Researcher: The target is a DUF4440 domain-containing protein from Halobacteria: MPSHATCRREIESLHAFFVDWYTGQATANAYDRVERALGADFEMVTPDGERREYAAVVDAIRNRYADREPGTFDIEIRNVETRYANDDCRLLRYEEWQETPDGTTGRVSTVLFEEDPDAPGDVVWRDLHETWLDGPDSDQA

The starting nanobody, numbered sequentially along its chain, is: QVQLVESGGGLVQAGGSLRLSCAASGFPVSLTRTYWYRQAPGKEREWVAAISRRGGYTEYADSVKGRFTISRDNAKNTVYLQMNSLKPEDTAVYYCYVIKSAEYWGQGTQVTVSA

A model of the two together, with the target as the first chain:
């Protein structure tokens, strides 16, 4: 059974990688982190309702290397909760909040993980569904 | 190179308080989110608290909500965990954790809460 803690760390870790990747702070050979994280049968629905399979997702992320300036883009994961689990998989819901020069956007995501000891986080992303959240939320101290 | 050093652990009676510190070197903590995790004997490491890179958002596990407060002092490159109303169930090694290019863990600080 993939634990809540393992799945939470994978969500956090992969999104930290996306920040480094999109801002050019990762090495180009680090991209296999994404390829190894996604299950071979991975599919997602984007917050705009578009279905994407494994190859399209990998290519879209690869093509965004360093497409943002450092310090102008960040991703924060919030409110990670388990919705269902069995011996083989865990379904979680979480929020992803992105900061850009144009403001802050949020999405709520539902993810299905399966255990895979060969994956970077010991789980693979099997399925992901994202929905836009309204309104900004900013990281102000 | 990135290092995280936790301090402030110790033995305390139930109902007492401790303040943990996570001193970072090799990078500014203001560049990333910082997390506290803990691991009790025989259990997996579990998430306790998170703080955003500028401190504007904090989040806590249900088991510590209302008792623990995470904070940061970016000028000192340090993150804190104030632990109040401690219970024997809070006994664990507490770890500071960040992700910046890779995952980084401190070596941990022991917190022991006696009945």
């Amino acid at each position: 059974m993939p634990s809540h803690a393992t799945c939470r760390r994978e969500i956090e870790s992969l999104h930290a990688f996306f920040v480094d990747w999109y801002t050019g702070q990762a090495t180009a050979n680090a991209y296999d982190r994404v390829e190894r994280a996604l299950g071979a049968d991975f599919e997602m629905v984007t917050p705009d309702g578009e279905r994407r399979e494994y190859a399209a997702v990998v290519d879209a992320i690869r093509n965004r290397y360093a497409d943002r300036e450092p310090g102008t883009f960040d991703i924060e994961i919030r409110n990670v909760e388990t919705r269902y689990a069995n011996d083989d998989c865990r379904l979680l819901r979480y929020e992803e909040w992105q900061e850009t020069p144009d403001g802050t956007t949020g999405r709520v995501s539902t993810v299905l993980f399966e255990e895979d000891p060969d994956a970077p986080g010991d789980v693979v992303w099997r399925d992901l569904h994202e929905t836009w959240l309204d309104g900004p939320d900013s990281d102000q101290a | 190179q990135v290092q995280l050093v936790e301090s402030g652990g110790g033995l305390v009676q139930a109902g007492g308080s401790l303040r943990l510190s996570c001193a970072a070197s090799g990078f500014p903590v203001s560049l990333t989110r910082t997390y506290w995790y803990r691991q009790a004997p025989g259990k997996e490491r579990e998430w306790v608290a998170a703080i955003s890179r500028r401190g504007g958002y904090t989040e806590y596990a249900d088991s510590v909500k209302g008792r623990f407060t995470i904070s940061r002092d970016n000028a000192k490159n340090t993150v804190y965990l104030q632990m109040n109303s401690l219970k024997p169930e809070d006994t664990a090694v507490y770890y500071c954790y960040v992700i910046k290019s890779a995952e980084y863990w401190g070596q941990g600080t022991q917190v022991t809460v006696s009945a």

All structures and binding effects here are computed predictions, not experimental measurements.

What does R53Y do in the binder's CDR2?

Modeller: The variant ranks worse, and the model cannot place it reliably. R53 lies against target D74 and forms salt bridges with D74 and E99. Tyrosine has no positive charge to offer these acids, which probably explains the setback. R53 stays.

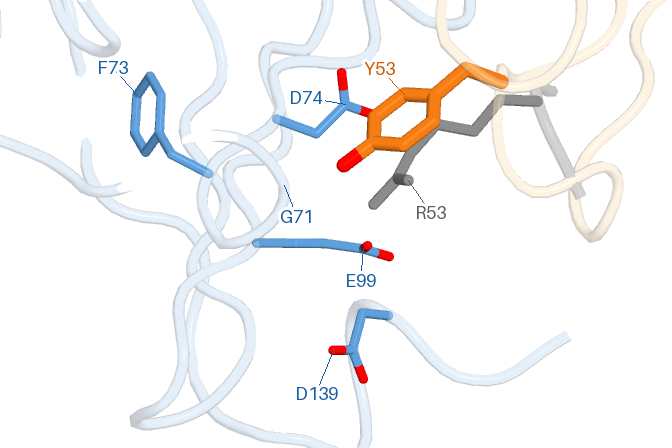
R53Y near target D74 and E99, with the old side chain gray, the new one orange and target residues blue. These views use one predicted model apiece and draw its polar contacts as dashes; the description keeps to bonds found in a majority of the models.

Researcher: And Y35F, in CDR1?

Modeller: Predicted binding is essentially unchanged, so Y35 stays. Either ring rests against target E12. Elsewhere, binder R33 gains a salt bridge to E12 and Y97 meets target R9, while Y37 and I99 lose contact with E12 and R53 loses its bridge to target E99. These shifts may roughly cancel.

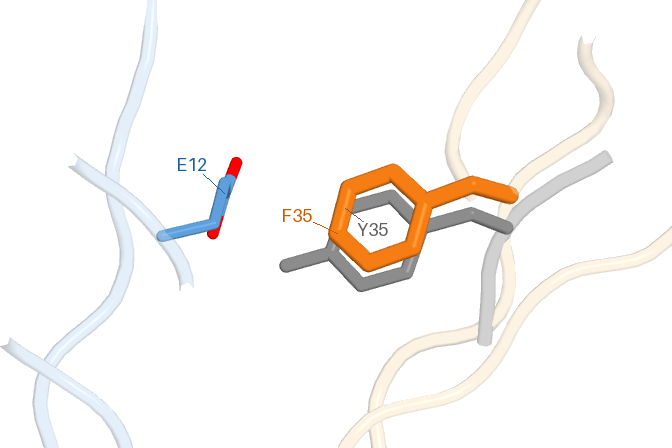
Y35F beside target E12.

Researcher: What about G55H in CDR2 with K100R in CDR3?

Modeller: The pair ranks far worse, has no dependable pose and is dropped. G55 only grazes the target's tail, D139 to A141, while K100 makes a salt bridge with target D20 and a hydrogen bond with Q25. Histidine adds bulk and arginine reshapes the charged tip, but their effects cannot be separated.

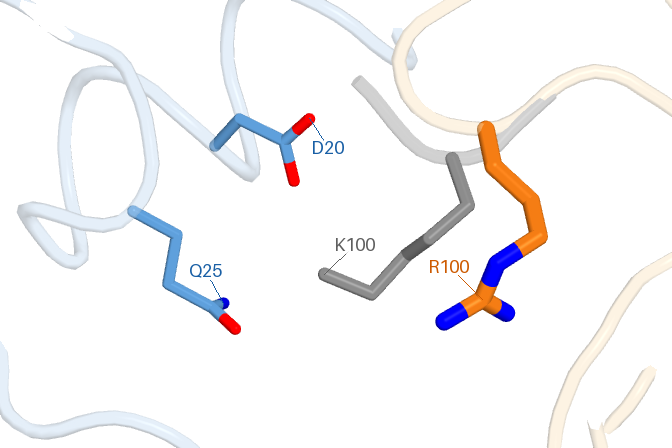
K100R with target D20 and Q25.

Researcher: Suppose K100R comes with R33Y, in CDR1.

Modeller: This variant is also much less likely to bind, by the model, and its placement is uncertain. R33 pairs with target D74, hydrogen-bonds to the I75 backbone and leans on E76, so tyrosine removes a positive charge from an acidic patch. K100R is common to both pairs but never appears alone, so the blame is unresolved. Neither substitution is kept.

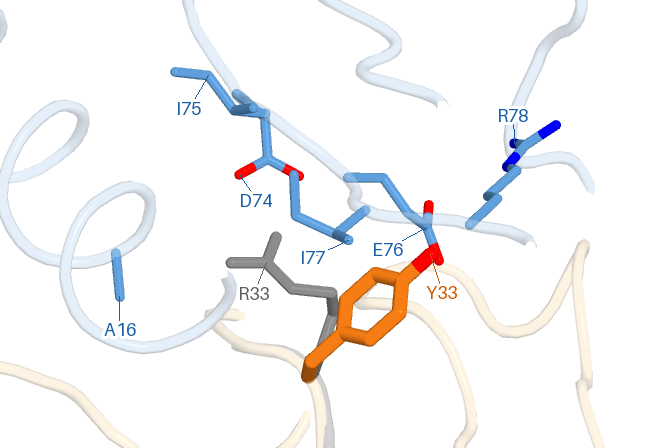
R33Y, laid onto the earlier design's pose, near target D74, I75 and E76.

Researcher: How does A102G fare in CDR3?

Modeller: Predicted binding improves, and this becomes the working design. Neither residue keeps a steady contact with the target, so the contacts don't explain it. Glycine may let the loop bend more comfortably.

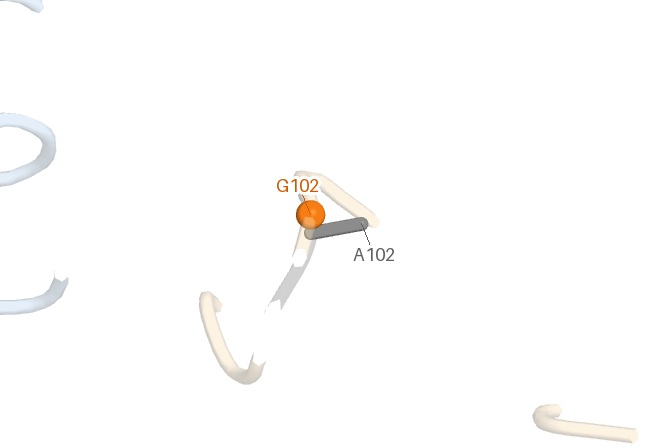
A102G, with no target residue close enough to draw.

Researcher: Back in CDR2, what happens with R53K?

Modeller: It ranks level with the working design, which keeps R53. Lysine preserves the salt bridge to target D74 but not arginine's snug fit against it. Set beside the tyrosine result, this suggests that charge matters more here than exact shape.

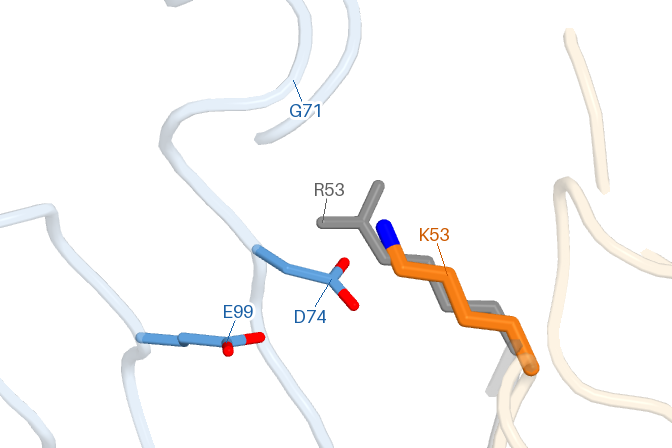
R53K near target G71, D74 and E99.

Researcher: And G55T on its own?

Modeller: The modelled interaction gets weaker, so G55 stays. Glycine has no lasting target contact, and threonine merely brushes target E76, R78 and E99. Binder S52 gains a hydrogen bond to E76, but R33 loses its contact there, and the hydrogen bonds from K100 to target Q25 and from the S101 backbone to D20 disappear. A branched side chain may shift how the binder sits.

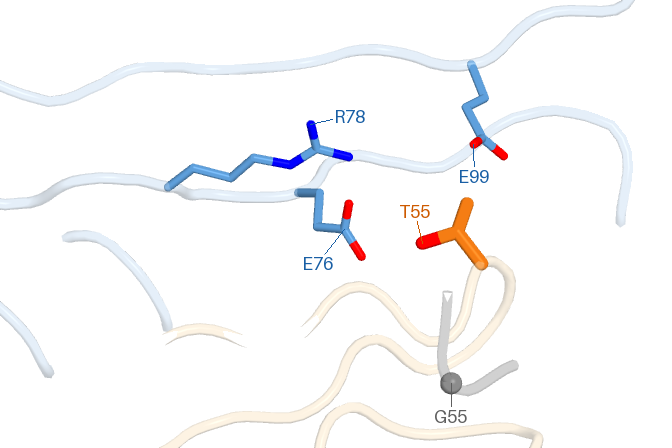
G55T near target E76, R78 and E99, with the old binder laid onto the new pose.

Researcher: What if R53K is combined with S101G in CDR3?

Modeller: Together they outperform the working design in silico, and both carry forward. K53 holds the salt bridge to target D74. The backbone hydrogen bond from S101 to target D20 fades to a glancing contact, and K100 loses its salt bridge to D20, so the contacts don't account for the gain. Since R53K alone is neutral, S101G or the combination seems responsible.

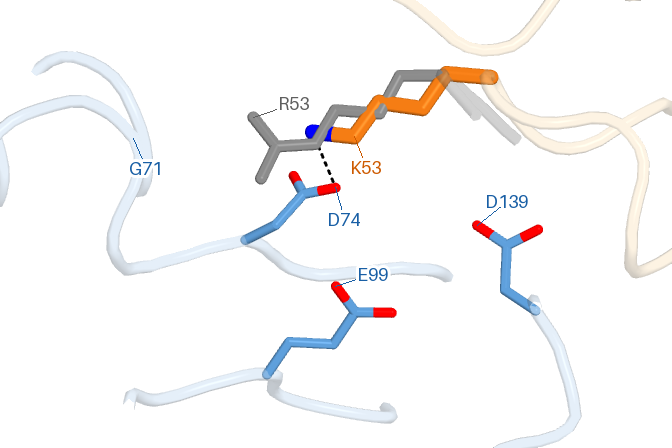
R53K with target G71, D74, E99 and D139.

Researcher: What comes of Y57I in CDR2 with I99V in CDR3?

Modeller: Predicted binding is sharply reduced, no trustworthy pose emerges, and both are discarded. Y57 lies across target E76 and R78, while binder I99 nestles against E12, S13 and A16 on a target helix. Losing the broad ring or shortening the isoleucine could each loosen the fit.

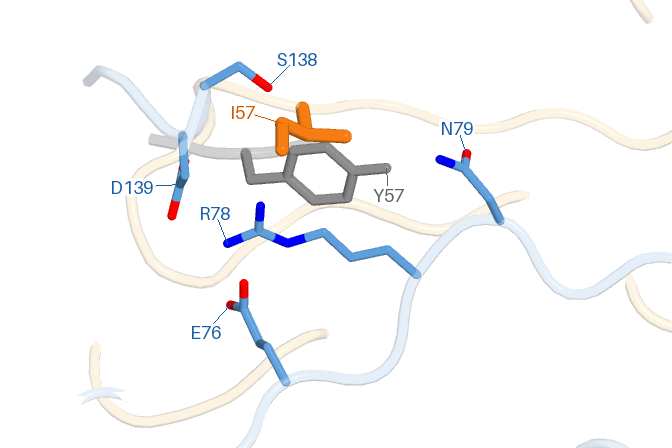
Y57I near target E76, R78 and N79.

Researcher: How about R33K in CDR1?

Modeller: It ranks better and joins the working design. Arginine reaches target D74, E76 and the I75 backbone, whereas lysine forms a salt bridge with E12 and a hydrogen bond with the I77 backbone. Binder Y35 also takes over from Y37 in hydrogen-bonding to E12. Lysine's compact charged tip may fit better between the target's helix and strand.

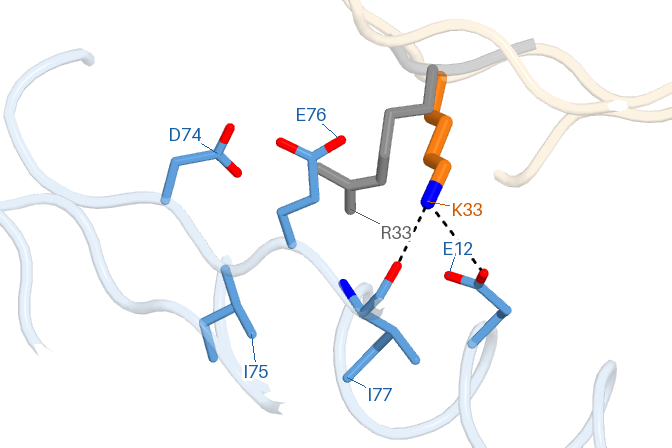
R33K among target E12, D74, I75, E76 and I77.

Researcher: What does E103P do in CDR3?

Modeller: The modelled interaction becomes much weaker, so E103 stays. Glutamate only skims target R9 and S13, and proline makes no steady contact, a small change for so large a drop. Proline may distort the loop by restricting its backbone, and it removes a negative charge near R9.

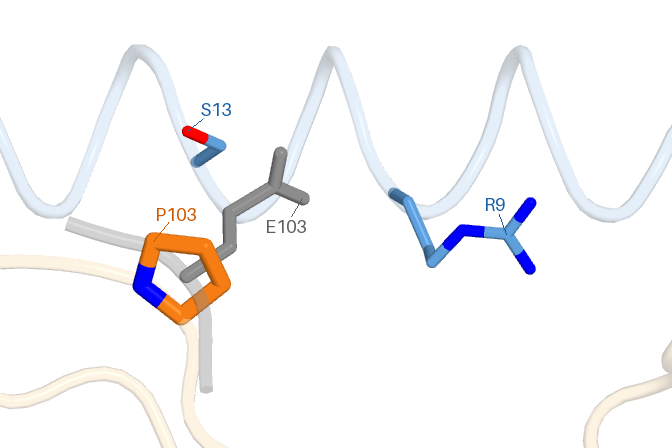
E103P near target R9 and S13.

Researcher: And P28T in CDR1 with R54K in CDR2?

Modeller: That variant underperforms in silico and is set aside. Neither position holds a stable target contact before or after, so the interface offers no explanation and neither substitution can be singled out.

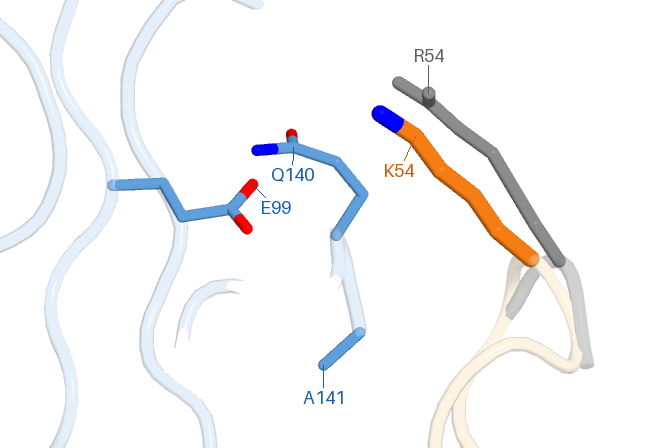
R54K with target E99, Q140 and A141.

Researcher: What about T34N, in CDR1?

Modeller: The binder is more likely to bind, by the model, and N34 is kept. Neither side chain engages the target steadily, but neighbouring K33 now also rests against target E12. The benefit may be indirect, through the positioning of that lysine.

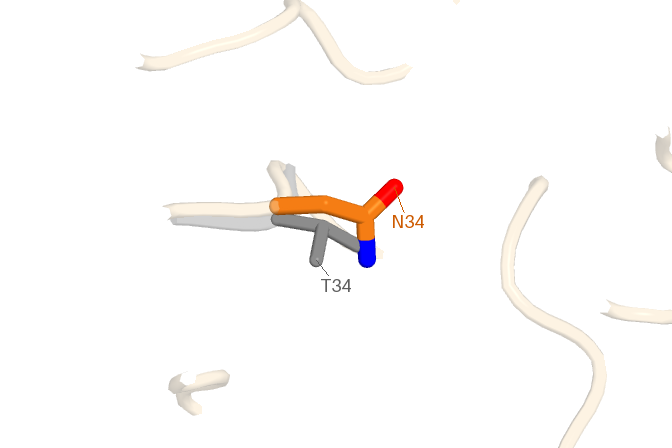
T34N, with no target residue within drawing range.

Researcher: Suppose R54K is paired with G56N, also in CDR2.

Modeller: Predicted binding is improved, and both enter the working design. R54 now has a salt bridge to target E99, which lysine retains, while position 56 makes no regular contact either way. The contacts don't explain the gain. R54K has appeared in both a better and a worse pair, so its own effect remains unknown.

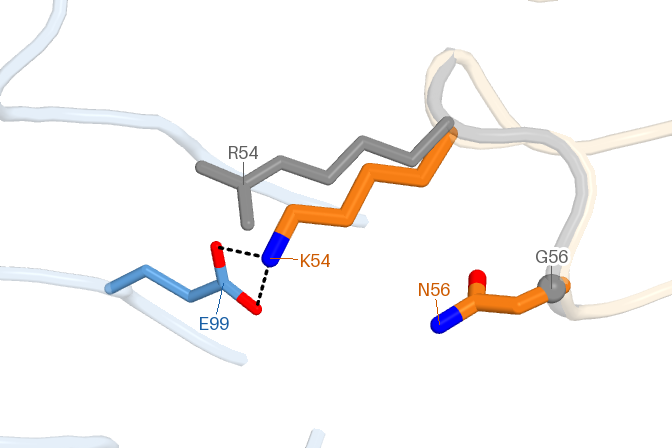
R54K and G56N with target E99.

Researcher: How do Y35N in CDR1 and E59Q in CDR2 fare together?

Modeller: They rank far worse and are not kept. Y35 lies against target E12 and hydrogen-bonds to it, but the shorter asparagine hardly reaches R8 or E12. Q59 keeps glutamate's hydrogen bond to the target N79 backbone, trades contact with R78 for N79, and adds hydrogen bonds to R8 and the V80 backbone. Binder Y57 also gains hydrogen bonds to N79.

However, K33 loses a salt bridge it has by now with target E76 and sits close to the positive R8. The new hydrogen bonds apparently cannot offset the lost ring and poorer charge pairing, though either substitution could be responsible.

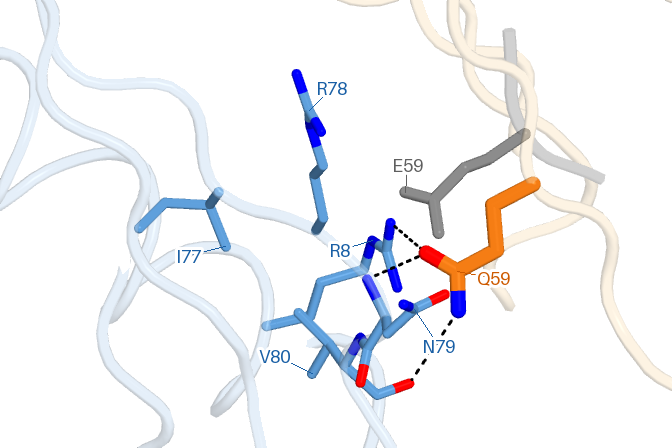
E59Q among target R8, I77, R78, N79 and V80.

Researcher: And E59I alone?

Modeller: Predicted binding drops steeply, with no reliable pose, so E59 stays. Glutamate lies along target R78 and hydrogen-bonds to the N79 backbone. Isoleucine's side chain cannot make that bond and brings no negative charge near R8 and R78. Glutamine is also uncharged, so charge may matter in both variants.

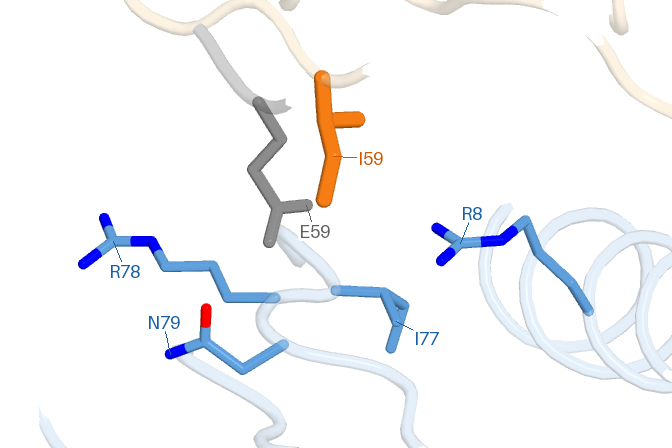
E59I near target R8, I77, R78 and N79.

Researcher: Which design comes out best overall?

Modeller: The one carrying R33K, T34N, R53K, R54K, G56N, S101G and A102G. It ranks far better than the start and has a confidently predicted interface. Its sequence is: QVQLVESGGGLVQAGGSLRLSCAASGFPVSLTKNYWYRQAPGKEREWVAAISKKGNYTEYADSVKGRFTISRDNAKNTVYLQMNSLKPEDTAVYYCYVIKGGEYWGQGTQVTVSA

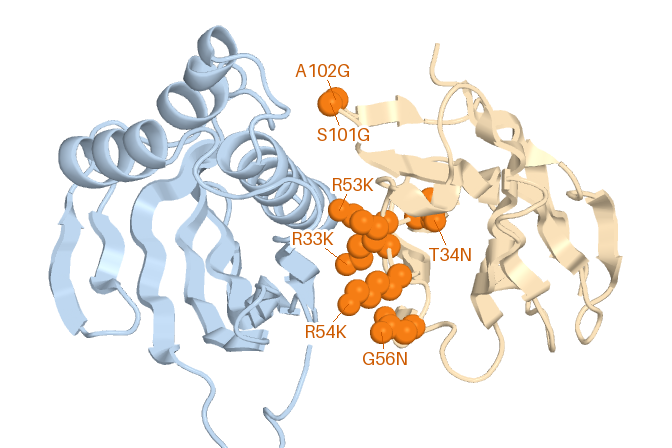
The final complex, with the target pale blue, the binder pale orange and side chains that differ from the start as orange spheres.

Researcher: What does this target want from a binder?

Modeller: The predictions favor positive side chains facing its acidic residues. Binder K33 pairs with target E12 and E76 and bonds to the I77 backbone, K53 pairs with D74, and K54 with E99. Lysine beats arginine at 33, while either serves at 53. Near the target's arginines, the predictions favor acids, with binder E59 beside R78 and bonded to the N79 backbone, and E103 forming a salt bridge with R9 in the final model.

Aromatic and aliphatic side chains supply the close fit: binder Y35 on target E12, Y57 on R78, W47 on R8, and Y37, Y97 and W105 around R9, with I99 against E12, S13 and A16. Glycine suits 55 and 102, and probably 101.

The predictions argue against tyrosine at 53, threonine at 55, isoleucine at 59 and proline at 103. Shrinking Y35, Y57 or I99, or introducing R33Y or K100R, also looks risky, although the evidence for those comes only from paired substitutions.